# Fitting a nanobody to a helix and a strand of an AgmX/PglI domain

A helix lying beside a β-strand poses a mixed chemical problem. Its nonpolar side chains need covering, the strand's backbone needs hydrogen-bond partners, and nearby arginines add positive charge. Here that site belongs to an AgmX/PglI C-terminal domain-containing protein from Myxococcota, and the binder is a nanobody. All structures and binding outcomes below come from computer prediction, not measurement.

Target: MRTLALSALLLALPLGASAQATEIQETLRQAHPAIRACVERSVAAGEQPADRVDVMTRIEPSGRVSEARVSRPEAHPRFARCVESAVERLRFPRQAEAVTVRFPLWTAPRH

Starting nanobody: EVQLVESGGGLVQAGGSLRLSCVASGITYGWDEIAWYRQPPGNERDWVATILGDMLLEADSVKGRFTVSRDNAKNTLYLQMNSLEPEDTATYYCWDDKRKIWGQGTLVTVSS

Numbering is sequential along each chain and follows no antibody scheme. Each mutant is made from, and compared with, the parent sequence, meaning the best design so far. Mutated residues are the nanobody's, and the residues they touch are the target's.

## The face of the helix

Q: Asp97 in CDR3 rests against Ser18 of the target helix. Does D97N retain less predicted affinity than the parent sequence?

A: No, it holds more, and it becomes the parent sequence. Asn97 only grazes Ser18, so no new contact explains the gain. A neutral amide may be easier than a carboxylate to shield partly from water.

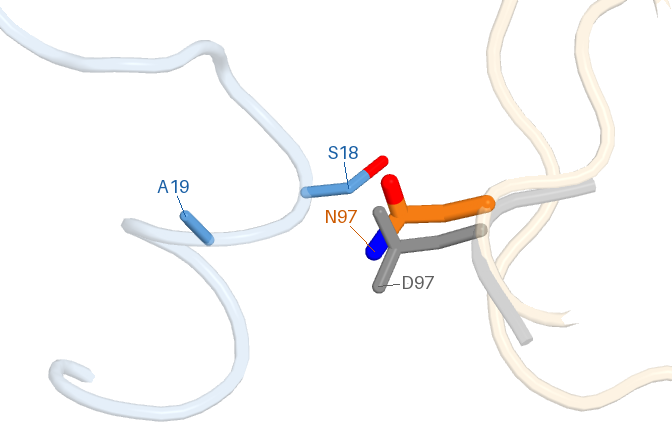
D97N near the target's Ser18 and Ala19, with the old side chain in gray, the new one in orange and target residues in blue. In every panel, a dashed line is a polar contact in that particular model; the description keeps to bonds found in a majority of the models.

Q: Met55 in CDR2 touches Ala21, Ile24 and Gln25 on the helix, and Val101 and Phe103 on the strand. Would you keep M55I or drop it?

A: Drop it; predicted binding suffers badly. Ile55 meets only Gln25 and Leu28, although the nanobody's Trp95 picks up the target's Leu13. In this setting, the shorter, branched side chain probably cannot bridge helix and strand as methionine does.

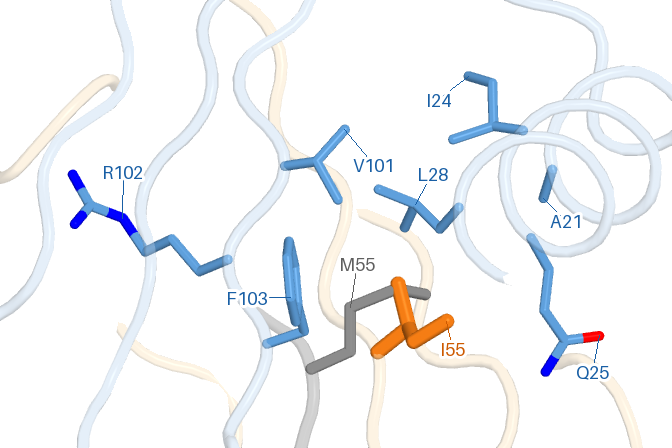
M55I with the target's Ala21, Ile24, Gln25, Leu28, Val101 and Phe103.

Q: Glu33 in CDR1 lies against Ala21. How does E33S alter the interaction?

A: The predicted interaction is essentially unaltered, so the parent sequence stays. Ser33 just brushes Ser18 and Ala21, and the nanobody's Trp47 gains contact with the target's Glu97. Glutamate's length and charge appear dispensable here.

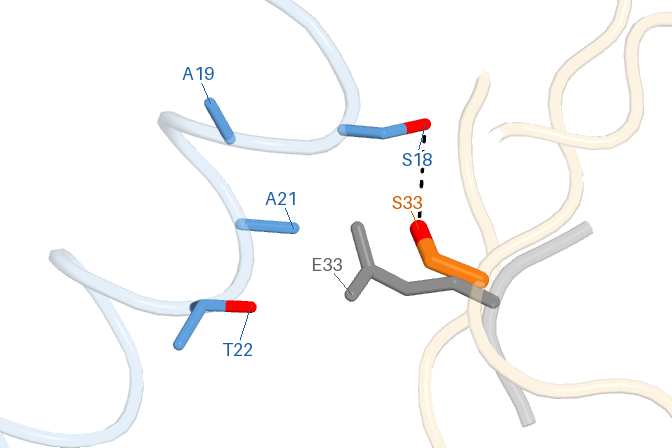
E33S beside the target's Ser18, Ala19, Ala21 and Thr22.

Q: Does E33P, replacing the same glutamate against Ala21, retain less affinity?

A: No, it is predicted to hold more, and Pro33 is carried forward. It skims Ser18, Ala21 and Thr22. The nanobody's Trp47 again reaches the target's Glu97, but that also happens with serine. Proline might favor a useful loop shape, though the contacts do not settle it.

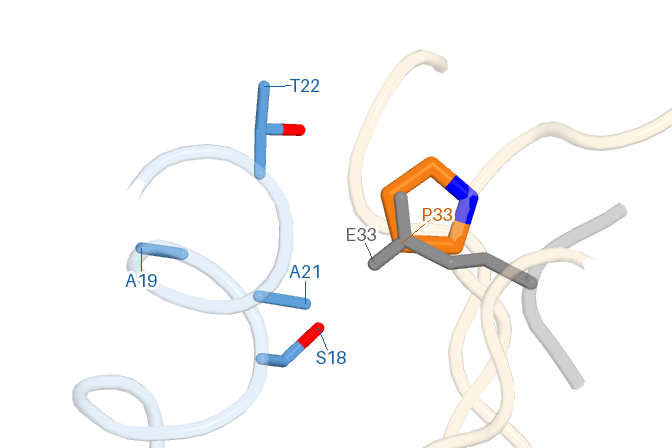
E33P beside the target's Ser18, Ala19, Ala21 and Thr22.

Q: With Pro33 in place, Met55 still touches Ala21, Ile24, Gln25, Val101 and Phe103. Would you keep M55I now?

A: Drop it; modelled binding suffers. Ile55 holds only Gln25, again suggesting that this mutation on its own leaves nonpolar surface uncovered.

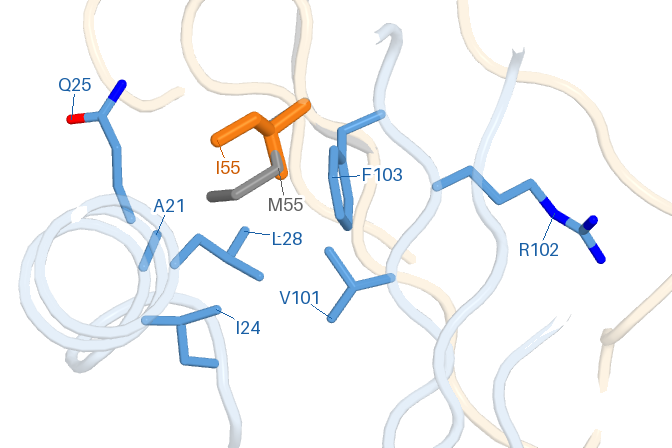
M55I in the Pro33 background, with the target's Ile24, Gln25, Leu28, Val101 and Phe103.

## The strand edge and its surroundings

Q: In CDR2, Thr50 touches Ser18, Asp54 touches Pro104, and Leu57 sits among Ala21, Ile24, Val99 and Val101. Ala59 grazes the target's Glu97 and Ala98. How does T50N/D54E/L57I/A59L alter the interaction?

A: The computed interaction is greatly diminished. Asn50 and the nanobody's Tyr37 hydrogen-bond to the backbone of the target's Ala17, Leu59 meets Glu97, and Glu54 and Ile57 keep their partners. However, the nanobody's Trp47, Leu56 and Glu58 lose packing. The binder may be shifting, but no single mutation can be blamed.

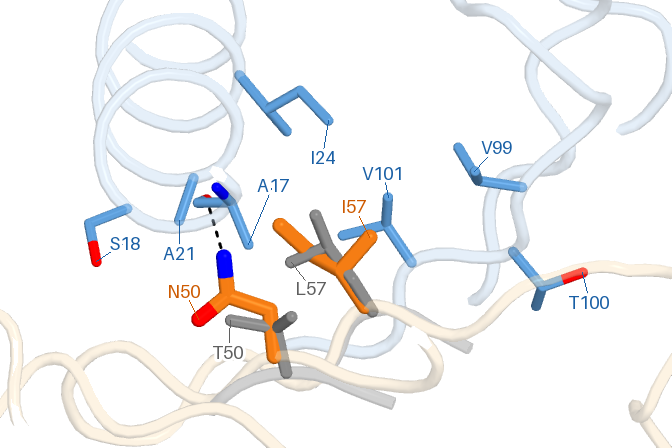
L57I and T50N with the target's Ala17, Ser18, Ala21, Ile24, Val99 and Val101.

Q: Leu56 in CDR2 makes a backbone hydrogen bond with Arg102 and also leans against it. Does L56D retain less affinity?

A: Yes, it is expected to retain less. Asp56 keeps the backbone bond and adds a salt bridge to Arg102, but packing is lost here and at the nanobody's Trp47, Thr50 and Glu58. The ion pair probably fails to repay those combined losses.

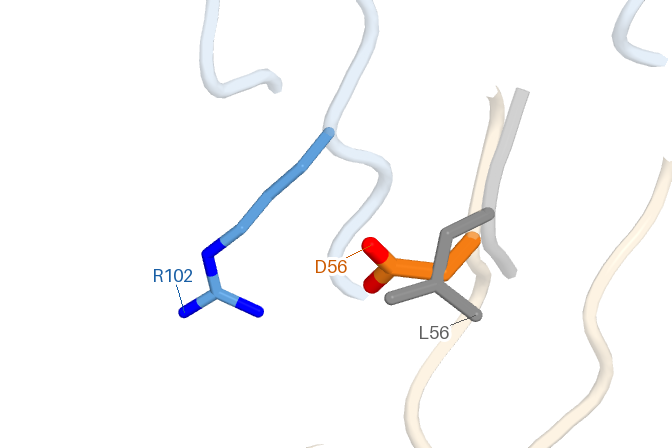
L56D next to the target's Arg102.

Q: Leu57 fits between Ala21 and Ile24 of the helix and Val99 and Val101 of the strand. Would you keep L57Y or drop it?

A: Drop it; predicted binding falls steeply. No reliable bound structure emerges. A broad ring with a hydroxyl is probably too bulky for this nonpolar recess.

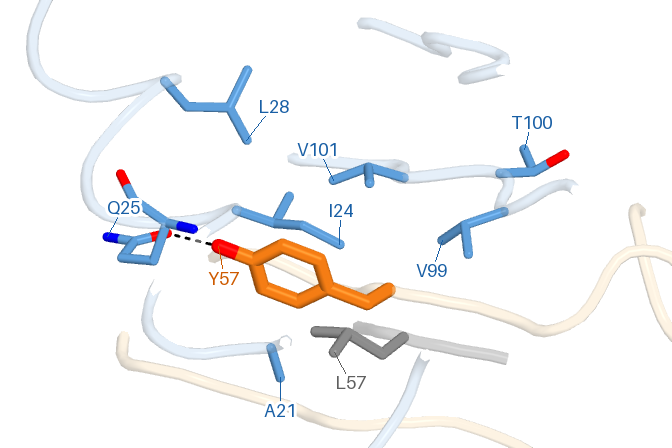
L57Y among the target's Ala21, Ile24, Val99 and Val101.

Q: Glu58 in CDR2 pairs its backbone with Thr100, packs against it and forms a salt bridge with Arg102. What does E58S do to the interaction?

A: The modelled interaction is diminished. Ser58 keeps only the backbone bond, and the nanobody's Leu56 stops packing against Arg102. Serine may be too small to make up for what glutamate supplies.

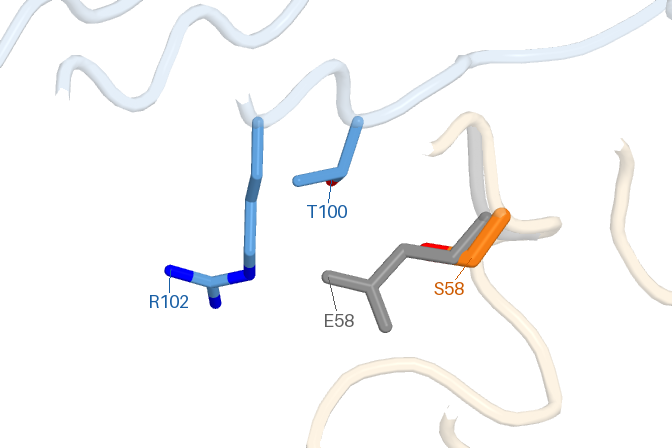
E58S with the target's Thr100 and Arg102.

Q: Ala35 in CDR1 grazes Ser18, Leu52 in CDR2 covers Ala21 and Gln25, Asp54 touches Pro104, and Leu56 holds Arg102. Does A35Q/L52M/D54L/L56R retain less affinity?

A: Yes, far less in the prediction, which finds no convincing placement. Arg56 could repel the target's Arg102, but the mutations' effects cannot be separated.

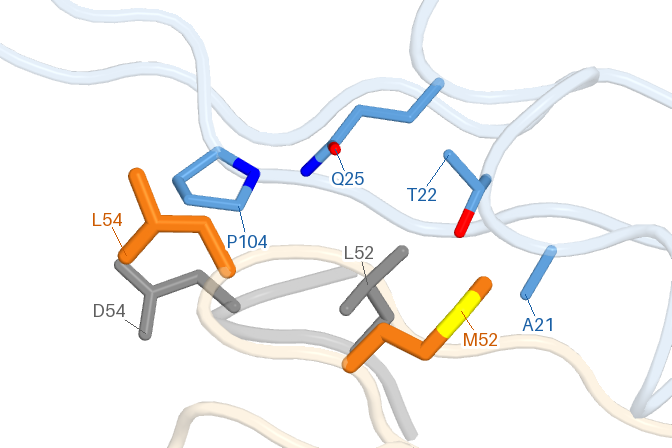
D54L and L52M, laid onto the parent's pose, with the target's Ala21, Thr22, Gln25 and Pro104.

Q: Ala59 makes only glancing contact with the target's loop residues Glu97 and Ala98. Would you keep A59F or drop it?

A: Drop it; computed binding suffers severely, and the binder's position becomes uncertain. There is probably no room for a phenyl ring, since light contact need not mean free space.

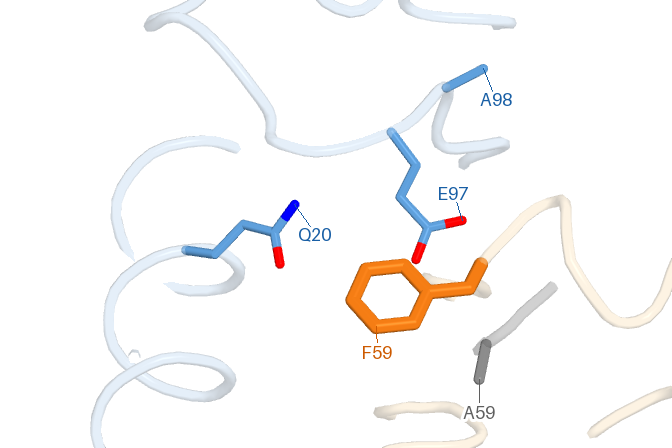
A59F near the target's Gln20, Glu97 and Ala98.

Q: Ala35 and Thr50 adjoin Ser18, Leu56 holds Arg102, and Glu58 engages Thr100 and Arg102. How does A35D/T50V/L56I/E58Q alter the interaction?

A: The predicted interaction is much weakened, with no trustworthy complex to inspect. Burying a charge at position 35 is one possible cost among several.

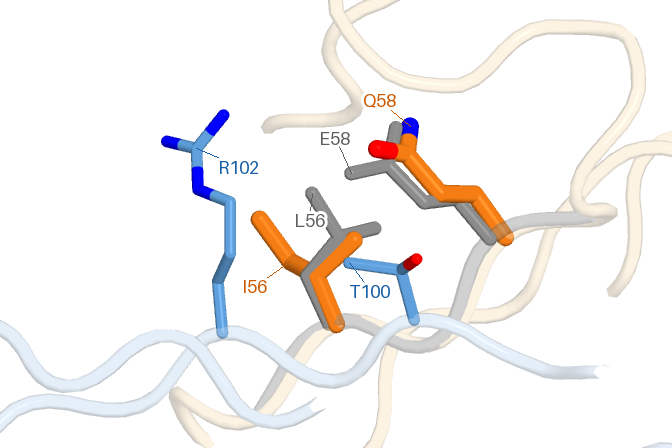
E58Q and L56I with the target's Thr100 and Arg102.

Q: Does L56I alone, replacing the leucine that backbone-bonds to Arg102 and rests against it, retain less affinity?

A: No, predicted affinity is about the same, and the parent sequence stays. Ile56 loses the packing but keeps the backbone bond. That packing therefore seems minor by itself, and L56I alone is unlikely to explain the previous mutant.

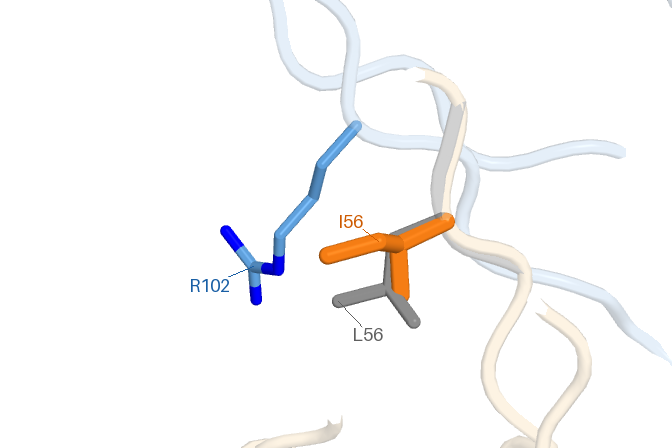
L56I next to the target's Arg102.

Q: Thr50 and Asn97 touch Ser18, Met55 spans helix and strand, and Glu58 engages Thr100 and Arg102. Would you keep T50L/M55R/E58L/N97Y or drop it?

A: Drop it; modelled binding deteriorates sharply, leaving no dependable pose. Charge in methionine's nonpolar site or crowding around Ser18 could be responsible, though neither is tested separately.

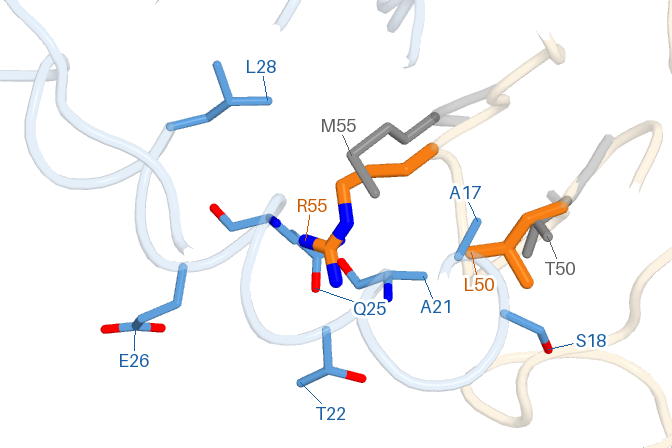
M55R and T50L, laid onto the parent's pose, with the target's Ala17, Ser18, Ala21, Gln25 and Leu28.

Q: Thr50 touches Ser18, Asp54 touches Pro104, and Leu56 and Glu58 pair with the strand at Arg102 and Thr100. How does T50N/D54E/L56F/E58D alter the interaction?

A: The interaction is predicted to be greatly diminished. Glu54 and Phe56 keep their contacts, and Asp58 keeps the backbone bond and salt bridge but loses packing on Thr100. Asn50 bonds to Ala17's backbone and the nanobody's Asn97 to Ser18, while its Met55 leaves Ile24. T50N/D54E has now appeared in two poor mutants, which makes the pair suspect without proving it harmful.

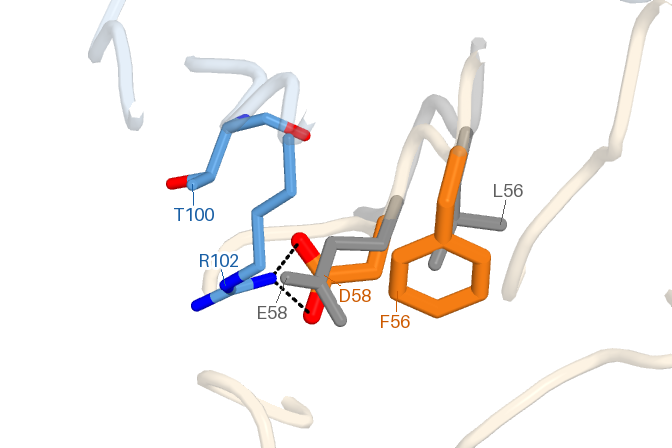
E58D and L56F with the target's Thr100 and Arg102.

Q: Met55 and Leu57 pack between helix and strand, Leu56 holds Arg102, and Glu58 bonds to Thr100 and forms a salt bridge with Arg102. Does M55I/L56E/L57I/E58Y retain less affinity?

A: No, it is computed to hold more, and it becomes the parent sequence. Ile55 touches Gln25 and Leu28, Ile57 keeps all of leucine's partners, and both backbone bonds survive. The salt bridge moves from position 58 to Glu56, which, unlike the shorter aspartate, also packs against Arg102. Since M55I alone lowers predicted binding, the mutations may work together, but none can be credited individually.

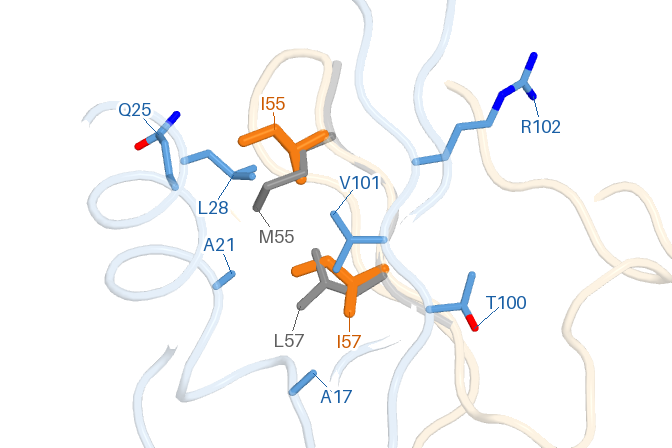
L57I and M55I with the target's Ala21, Gln25, Leu28, Val101 and Arg102.

## Around the target's Ser18

Q: Thr50 rests against Ser18. Would you keep T50G or drop it?

A: Drop it; predicted binding suffers heavily. Gly50 makes no lasting contact. The nanobody's Pro33, Trp47 and Ile57 lose the target's Ala21, Glu97 and Ile24 respectively, although its Asp60 gains Ala98. Threonine probably fills space and steadies the surrounding interface.

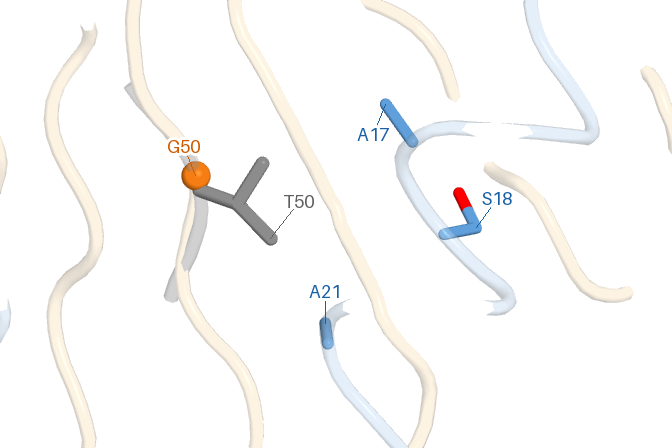
T50G near the target's Ala17, Ser18 and Ala21.

Q: Pro33 now lies against Ala21. How does P33K alter the interaction?

A: The modelled interaction is about the same, so proline stays. Lys33 hydrogen-bonds to Ser18's backbone, and the nanobody's Asp60 gains Ala98 while its Trp47 loses the target's Glu97. These changes may offset one another, and proline's rigidity is apparently not required.

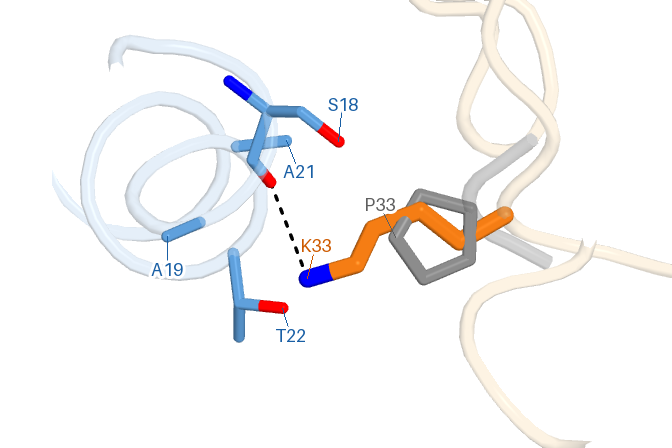
P33K beside the target's Ser18, Ala19, Ala21 and Thr22.

## The whole interface

The best design carries E33P/M55I/L56E/L57I/E58Y/D97N. It is predicted to bind far better than the starting nanobody, with a confidently modelled interface.

Final nanobody: EVQLVESGGGLVQAGGSLRLSCVASGITYGWDPIAWYRQPPGNERDWVATILGDIEIYADSVKGRFTVSRDNAKNTLYLQMNSLEPEDTATYYCWDNKRKIWGQGTLVTVSS

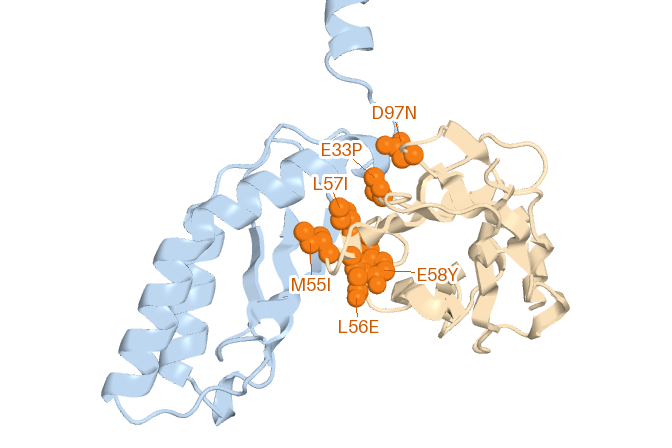
The final complex, with the target in pale blue, the binder in pale orange and side chains that differ from the start as orange spheres.

The predictions favor a CDR2 whose backbone pairs with the target's Thr100 and Arg102 through binder positions 58 and 56. Between these, position 57 suits leucine or isoleucine, tucked among the target's Ala21, Ile24, Val99 and Val101. The better designs keep an acidic side chain on Arg102, from either 56 or 58. Position 55 favors methionine, with isoleucine succeeding only alongside the changes at 56 to 58.

Along the helix, the predictions favor keeping the binder's Thr50 against Ser18 and a neutral asparagine at its position 97. Position 33 is tolerant, with proline and lysine faring similarly. The binder's Trp47 and Leu52 supply further packing, and its Asp60 forms a salt bridge with the target's Arg58, though none is tested alone.

The predictions argue against aromatic bulk at binder positions 57 and 59, glycine at 50, and lone changes to aspartate at 56 or serine at 58. They also discourage trading well-fitted packing for an extra hydrogen bond or salt bridge.